# Mutational analysis of a minibinder against clostridial flavodoxin

Target, flavodoxin from Clostridia: MKSLILVRSYHHKNTLKVAEVMAQALEADLVDIQESGPGIITNYDIIGFGSGIYWGKFDRDMLALIDKIPSDKNKKVFVFSTGGMGSDKFNEFAKELLSKKEFNVVGSFACKGFDTFGPFKLVGGINKGHPDDEDLNNARDFALRIKKMVQFQVPS

Starting binder, 80 residues: QFFFFFGSDEEVSEEELEDYKENIRSFAKKFKKYLEKWKELSGEERLETLLYLLQFILMMAYVSNLSVQEVFNIFERAQQ

Structure prediction before any mutation:
């Protein structure tokens, strides 16, 4: 069983910090999507997609990558994000895209990150110091739950 | 299925809701202070400021499950 985490992170590296902890827990390869195309997923059974939240959605390059990936109902996927509110609700569009491609979406995670984008720049940012140790521990626990669930899941 | 267990949390707990309300109040107070520069802003900067305010209100309504009106009322009261 091989795991991959695809990440797009560039402001304060919030999402990369989360992705690194998840990659350690899953023993996953960690790849920035700027370094790869959609064909990379072929050799992996579990794929995580991580992005910051911009205008209520994942980064546009991450969404474009998801759109280009071929449908595959035998792969298990999860999504994760960091943002000013740390809300899992902002993962919904990415989950819908993956579901339309018949991927088995097995989990979703969000946490707060230091955010100076959009309205938060008017007030000098929000969540300085996030993701913190508690956020990263929660990300690790989420990744370990994904690992266990996939190891014991009956093939569909 | 595990997807429902992990991916279908659409409810907002009372603790989460209060956290969102405090975020609205905090932003509202800081935004009021930002607006002390209003006369110094260009027309384009004023428009951008209003669009970010609108985006903030809509975002908070979405994550909190409050209506737009409820979010705006909390925002407005916090500026008094």
């Amino acid at each position: 069983m091989k795991s991959l985490i695809l990440v797009r992170s560039y402001h304060h590296k919030n999402t990369l910090k989360v992705a690194e902890v998840m990659a350690q827990a899953l023993e996953a390869d960690l790849v920035d999507i700027q370094e790869s195309g959609p064909g990379i997923i072929t050799n992996y059974d579990i794929i995580g997609f991580g992005s910051g939240i911009y205008w209520g959605k994942f980064d546009r390059d991450m969404l474009a990558l998801i759109d280009k990936i071929p449908s595959d109902k035998n792969k298990k996927v999860f999504v994760f994000s960091t943002g000013g509110m740390g809300s899992d609700k902002f993962n919904e569009f990415a989950k819908e895209l993956l579901s339309k491609k018949e991927f088995n979406v097995v989990g979703s995670f969000a946490c707060k990150g230091f955010d100076t984008f959009g309205p938060f720049k008017l007030v000098g940012g929000i969540n300085k110091g996030h993701p913190d140790d508690e956020d990263l521990n929660n990300a690790r626990d989420f990744a370990l739950r994904i690992k266990k669930m996939v190891q014991f899941q009956v093939p569909s | 299925q595990f997807f429902f267990f992990f991916g279908s949390d659409e409810e907002v707990s009372e603790e989460e809701l209060e956290d969102y309300k405090e975020n609205i109040r905090s932003f509202a107070k800081k935004f009021k202070k930002y607006l002390e520069k209003w006369k110094e802003l260009s027309g384009e900067e004023r428009l951008e400021t209003l669009l970010y305010l609108l985006q903030f209100i809509l975002m908070m309504a979405y994550v909190s499950n409050l209506s737009v009106q409820e979010v705006f009322n909390i925002f407005e009261r916090a500026q008094q």

The site on flavodoxin included a nonpolar stretch (Pro119, Phe120, Leu122, Val123), the loop residues Trp55 and Met85, and a helix bearing Lys89 and Phe90. The binder met it mainly through its first two helices, with salt bridges from Asp19 and Glu48 to target Lys112 and Lys121, respectively.

All binding outcomes were computed from predicted structures, and nothing was measured. Each trial was compared with the parent, the best design up to that point.

## 1. Q55R

Q55R was predicted to weaken binding greatly. Gln55, in binder helix 2, had rested against target Trp55 and Pro119, whereas the variant could not be placed reliably. A long, charged side chain may suit this nonpolar spot poorly. The starting design remained the parent.

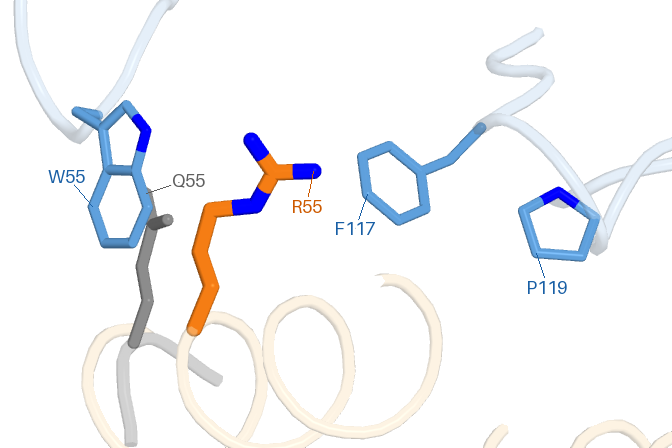
Q55R near target Trp55, Phe117 and Pro119, with the old side chain gray, the new one orange and target residues blue. Only one of the repeated predictions is pictured each time, with dashes for its possible hydrogen bonds; the text counts only contacts that most of the models share.

## 2. F56I/Y62R

Predicted affinity fell sharply with F56I/Y62R, which was discarded. In helix 2, Phe56 had contacted target Pro119 and Phe120, while Tyr62 had lain against target Lys89 and Phe90 and hydrogen-bonded to Lys89. No dependable complex emerged, and the loss of either ring could have been responsible.

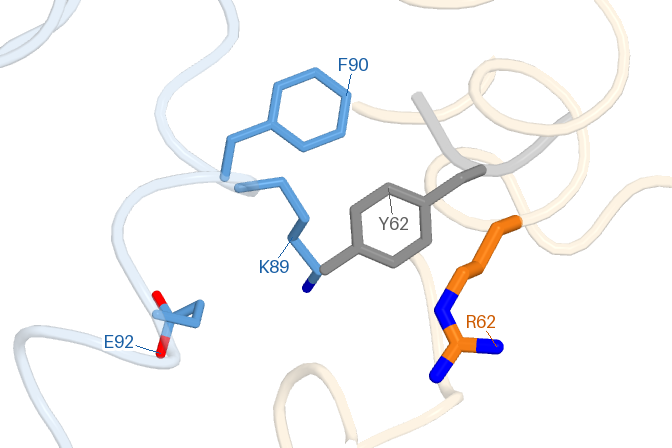
Y62R near target Lys89, Phe90 and Glu92.

## 3. F6Y/F31Y

F6Y/F31Y was predicted to leave binding about the same. Binder loop residue 6, previously without a stable partner, now met target Glu92, Phe93 and Glu96, hydrogen-bonding to the last. In helix 1, Tyr31 touched target Leu122 as Phe31 had. The added contacts brought no evident benefit, and the parent was kept.

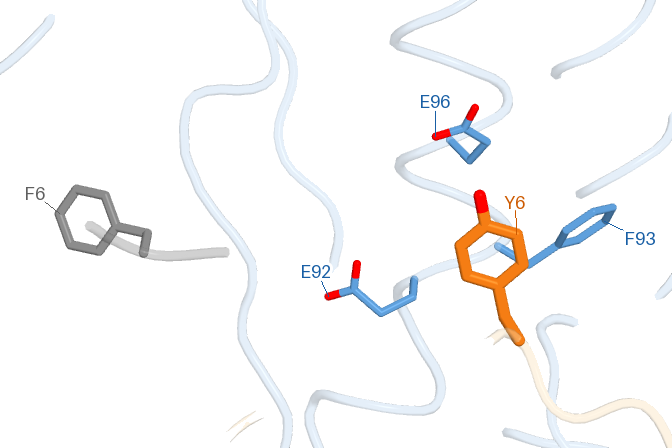
F6Y near target Glu92, Phe93 and Glu96, with the old binder overlaid on the new pose.

## 4. Q55I/N65E

Q55I/N65E was predicted to be very harmful and was dropped. It put a branched side chain where Gln55 had met target Trp55 and Pro119, and replaced loop residue Asn65, which had hydrogen-bonded to target Lys89. The variant's placement was uncertain, and the two effects could not be separated.

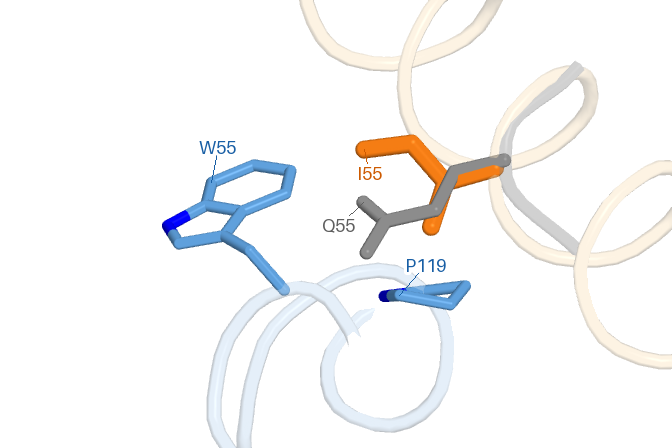
Q55I near target Trp55 and Pro119, with the variant overlaid on the earlier pose.

## 5. M59E/Y62I

With M59E/Y62I, predicted affinity fell. Met59, in helix 2, had contacted target Met85, Phe90 and Phe120. In a shifted pose, Glu59 lost Phe120 and hydrogen-bonded to the backbone of target Trp55 and Gly56. Binder Ile62 kept Phe90 but lost Lys89. The new polar bonds apparently did not make up for the disturbed packing, so the parent stayed.

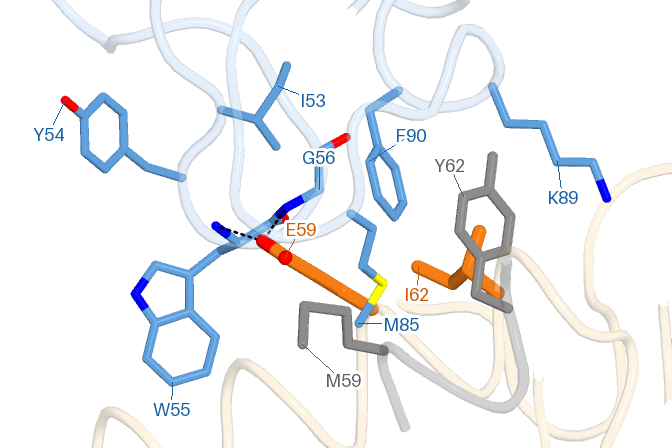
M59E/Y62I near target Trp55, Gly56, Met85, Lys89 and Phe90.

## 6. F31Y

F31Y alone was predicted to be harmless. Either ring reached target Leu122, suggesting room for a hydroxyl, although binder Phe27 lost contact with target Phe120. The mutation was not adopted.

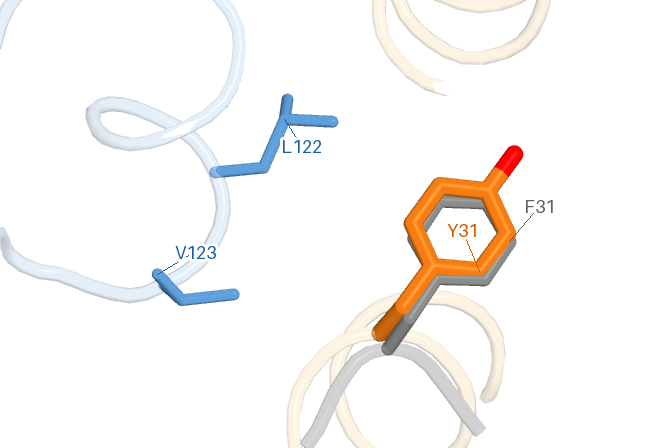
F31Y near target Leu122 and Val123.

## 7. F2E

Predicted affinity was essentially unchanged by F2E. Neither side chain at this N-terminal loop position touched the target consistently, which probably explained the tolerance. The parent was retained.

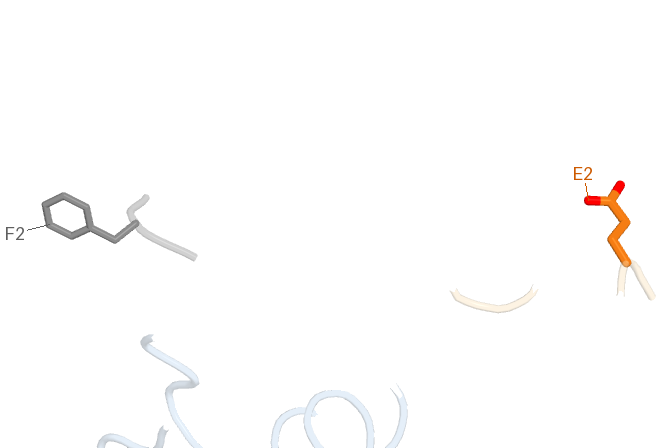
F2E with the old binder overlaid on the new pose and no target residue close enough to draw.

## 8. E10D

E10D made little predicted difference to binding and was set aside. Glu10, in the binder's loop, had only grazed target Lys89. The shorter Asp10 lay near the like charge of target Glu92, while binder Asn23 gained contact with target Met85.

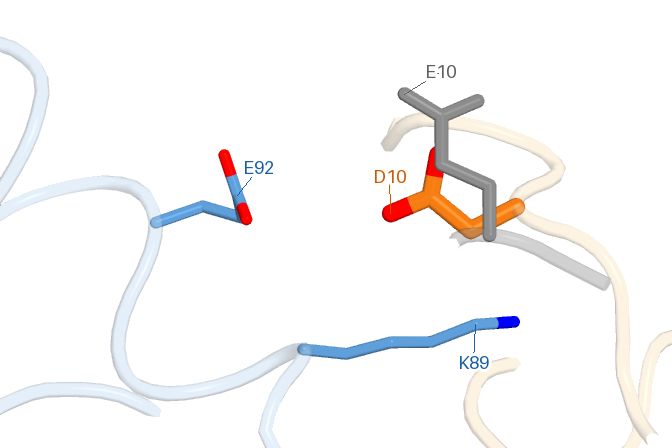
E10D near target Lys89 and Glu92.

## 9. E10M

E10M was predicted to strengthen binding and became the parent. Where Glu10 had hardly made contact, Met10 lay against target Asp88, Lys89 and Glu92. Binder Phe5 also reached target Gly56 and Phe90, and binder Ser8 reached Lys89. Unlike either acid, methionine could plausibly cover the aliphatic parts of these charged side chains without repelling their carboxylates.

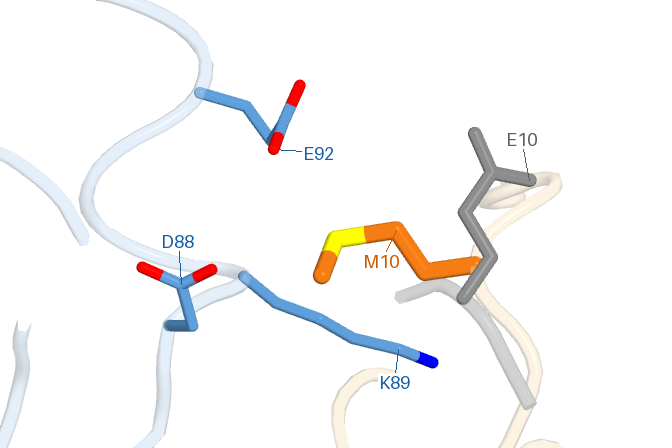
E10M near target Asp88, Lys89 and Glu92.

## 10. V12W/Q55V

A steep fall in predicted affinity followed V12W/Q55V, which was rejected. Loop residue Val12 had only brushed target Lys89, and Gln55 had contacted target Trp55. The variant gave no trustworthy pose, so either the added bulk at 12 or the short, branched side chain at 55 could have contributed.

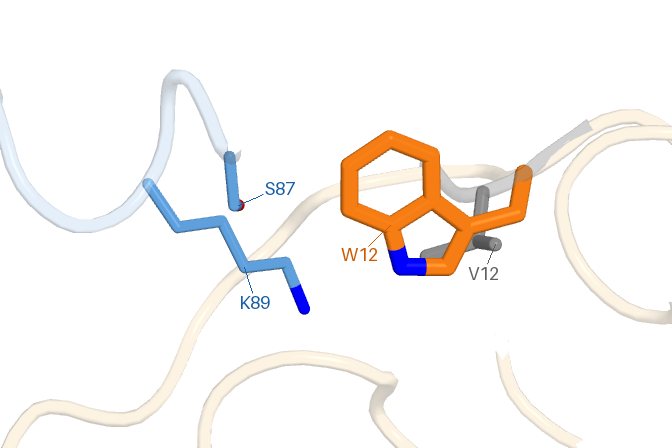
V12W near target Ser87 and Lys89, with the variant overlaid on the earlier pose.

## 11. F31V/F56V

F31V/F56V was predicted to weaken binding severely. Val31 lost target Leu122 and only skimmed Val123, while Val56 still reached target Pro119 and Phe120. Binder Phe27 also lost Pro119. Two small side chains probably covered this nonpolar stretch less fully than two rings. The parent was unchanged.

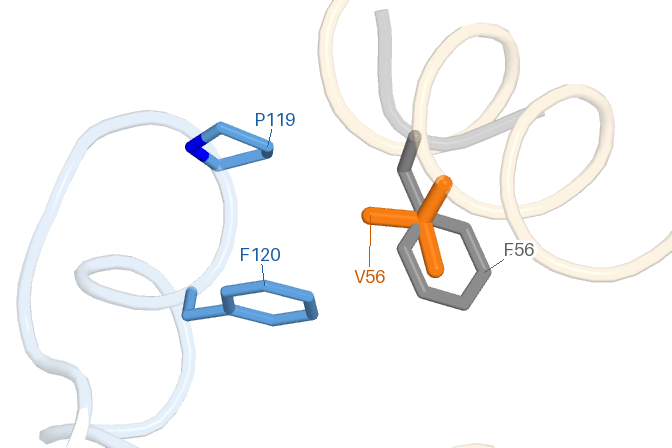
F56V near target Pro119 and Phe120.

## 12. K30R

K30R was predicted to be harmful and was not kept. In helix 1, Arg30 preserved the contact of Lys30 with target Val123 and added hydrogen bonds to the backbone of target Val123 and Gly125. Binder Tyr20 and Asn23 lost target Met85, but Phe56 and Val63 gained it, so the contacts did not clearly explain the decline.

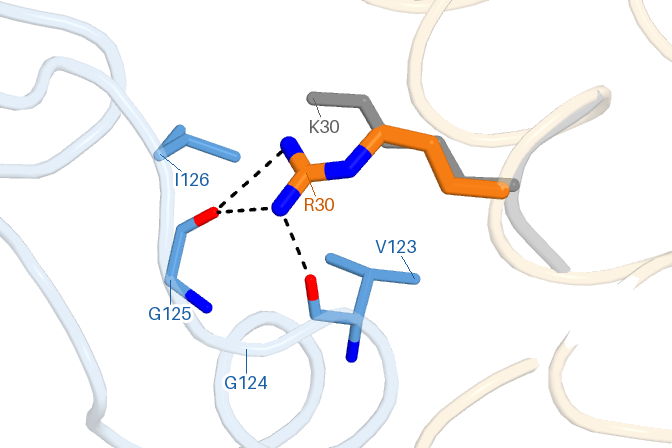
K30R near target Val123, Gly124, Gly125 and Ile126.

## 13. V63M/N65P

Predicted affinity dropped heavily with V63M/N65P, and the parent stayed. Val63, in helix 2, had touched target Ser87 and Phe90 and made a backbone hydrogen bond to Lys89. The pose shifted, placing Met63 against target Trp55, Gly56 and Phe90. Pro65 lacked the hydrogen bond from Asn65 to Lys89, and binder Phe5 and Ser8 also lost contacts. Added bulk, proline's rigidity or both may have displaced the binder.

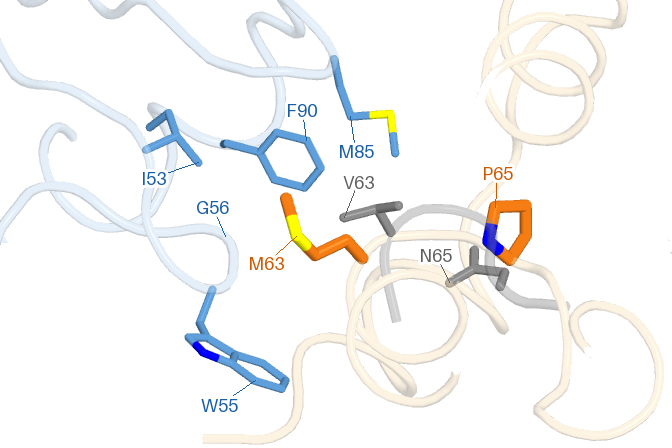
V63M/N65P near target Trp55, Gly56, Met85 and Phe90, with the old binder overlaid on the new pose.

## 14. F4Y

F4Y was predicted to be neutral and was not carried forward. Loop residue Phe4 had made marginal contact with target Lys57, and Tyr4 had no stable partner. Neighboring Phe5 lost target Gly56 and Phe90 at no apparent cost, suggesting that those contacts were secondary.

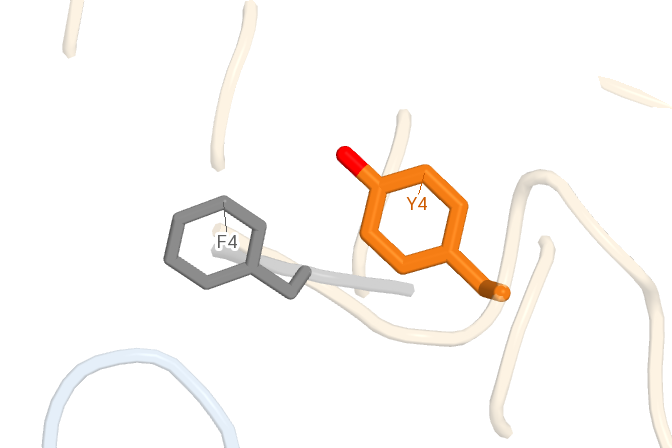
F4Y with the old binder overlaid on the new pose and no target residue close enough to draw.

## 15. K30G/V63Q

K30G/V63Q was predicted to weaken binding markedly and was discarded. Glycine removed the side chain that had met target Val123 and may have destabilized helix 1. Glutamine introduced a longer, polar group where Val63 had met target Ser87 and Phe90. With no reliable complex, the cause remained unresolved.

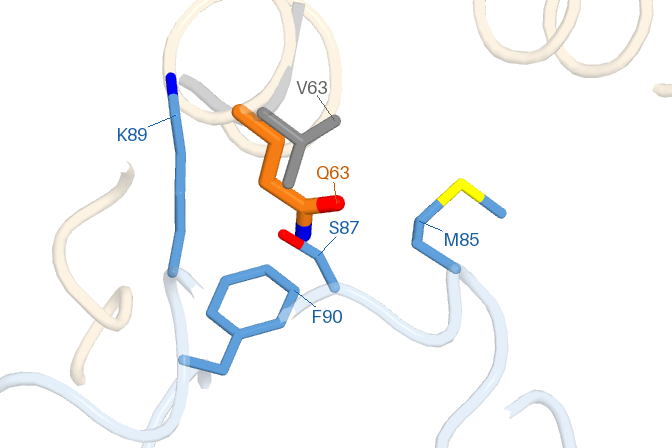
V63Q near target Met85, Ser87, Lys89 and Phe90, with the variant overlaid on the earlier pose.

## 16. N23L/T49R

N23L/T49R caused a large fall in predicted affinity and was rejected. Leu23, in helix 1, touched target Met85 as Asn23 had. Arg49, in helix 2, lay against target Leu122, which Thr49 had scarcely reached. The salt bridge from binder Asp19 to target Lys112 disappeared, as did contacts from binder Phe5. That lost bridge, or a charge beside Leu122, may have mattered.

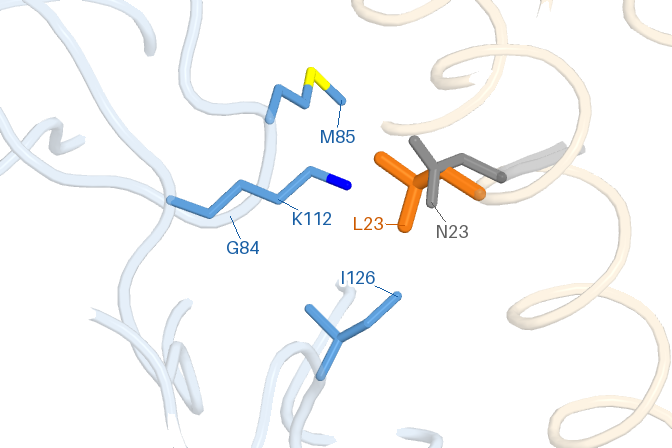
N23L near target Gly84, Met85, Lys112 and Ile126.

## 17. Q55F

Predicted affinity rose with Q55F, which joined E10M in the parent. Gln55 had contacted only target Trp55 in the preceding design, whereas Phe55 spanned Trp55 and Pro119. A flat, uncharged ring probably complemented these two cyclic side chains. This reading also fitted the poor results with arginine, isoleucine and valine, although the last two had accompanied other mutations.

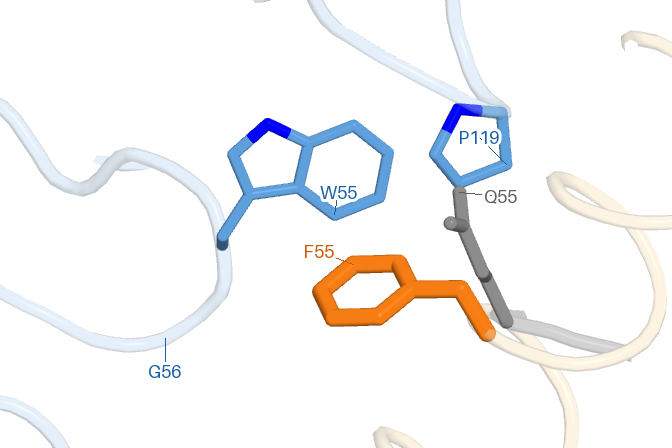
Q55F near target Trp55, Gly56 and Pro119.

## 18. F2E/F72L

F2E/F72L was predicted to be helpful, and both mutations entered the parent. Residue 2, previously without a steady contact, now grazed target Trp55 and Lys57, while residue 72 in helix 3 had no stable target partner before or after. Binder Phe3, Phe5 and Phe6 gained contacts with target Trp55, Gly56 and Glu92, respectively, so the loop may have settled more favorably. F2E had been neutral in an earlier parent, but F72L was never tested alone, so neither could be credited.

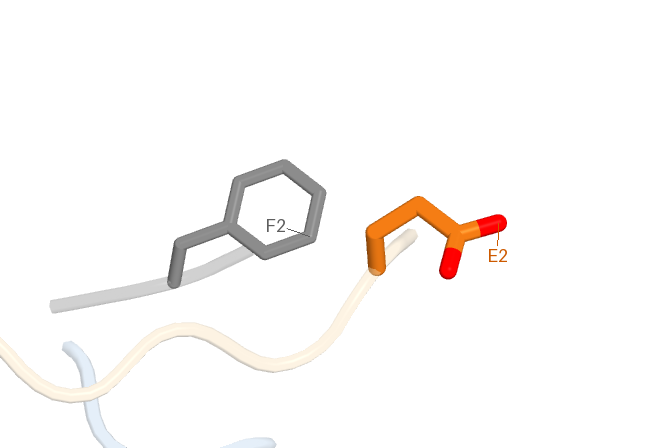
F2E with the old binder overlaid on the new pose and no target residue close enough to draw.

## 19. L51F

Predicted affinity held about steady with L51F. In helix 2, Phe51 reached target Trp55, where Leu51 had made no lasting contact, but binder Val63 lost target Met85. Other binder rings already lay against Trp55, so a further one may have added little. The parent was kept.

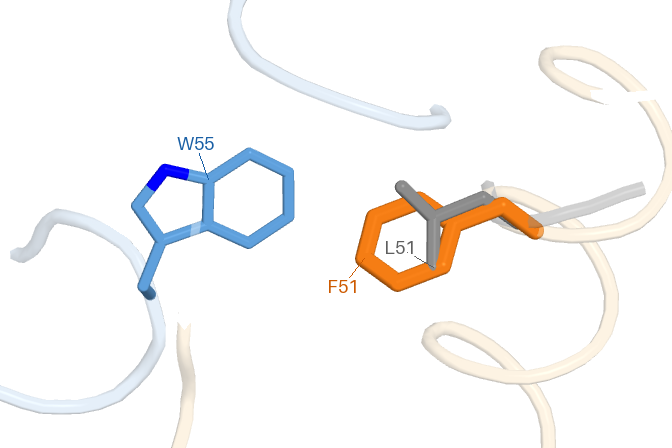
L51F near target Trp55.

## Final design and requirements of the site

The best design carried F2E/E10M/Q55F/F72L. It had a confidently modelled interface and was predicted to bind far better than the starting design.

Final binder: QEFFFFGSDMEVSEEELEDYKENIRSFAKKFKKYLEKWKELSGEERLETLLYLLFFILMMAYVSNLSVQEVLNIFERAQQ

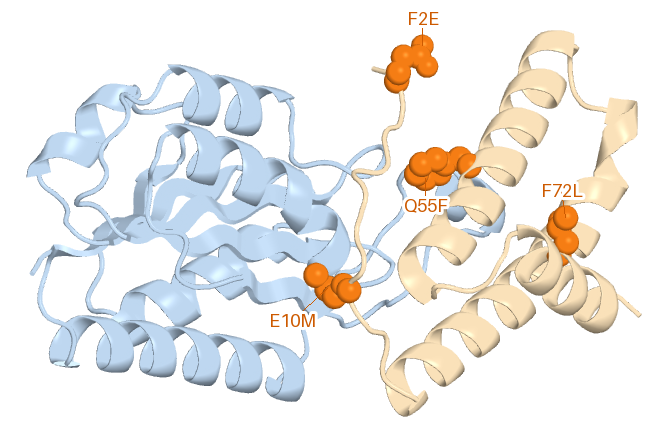
The final complex, with the target pale blue, the binder pale orange and side chains that differ from the start as orange spheres.

The predictions favored broad nonpolar coverage. Binder Phe27, Phe31, Tyr34, Tyr52 and Phe56 covered the target stretch from Pro119 to Val123, with tyrosine tolerated at 31. Binder Met59, Tyr62 and compact Val63 surrounded target Phe90. The clearest single gains came from an aromatic ring at binder position 55, against target Trp55 and Pro119, and from uncharged methionine at 10, beside target Asp88, Lys89 and Glu92. The best design also kept the salt bridge from Asp19 to target Lys112, the one from Glu48 to target Lys121, and hydrogen bonds from Tyr62 and Asn65 to target Lys89.

The predictions disfavored arginine at binder positions 30 and 55. On the weaker evidence of paired mutations, they also argued against smaller side chains at 31 and 56, charge at 49 or 59, longer side chains at 63, and replacing Tyr62 or Asn65. Extra hydrogen bonds did not by themselves raise predicted affinity.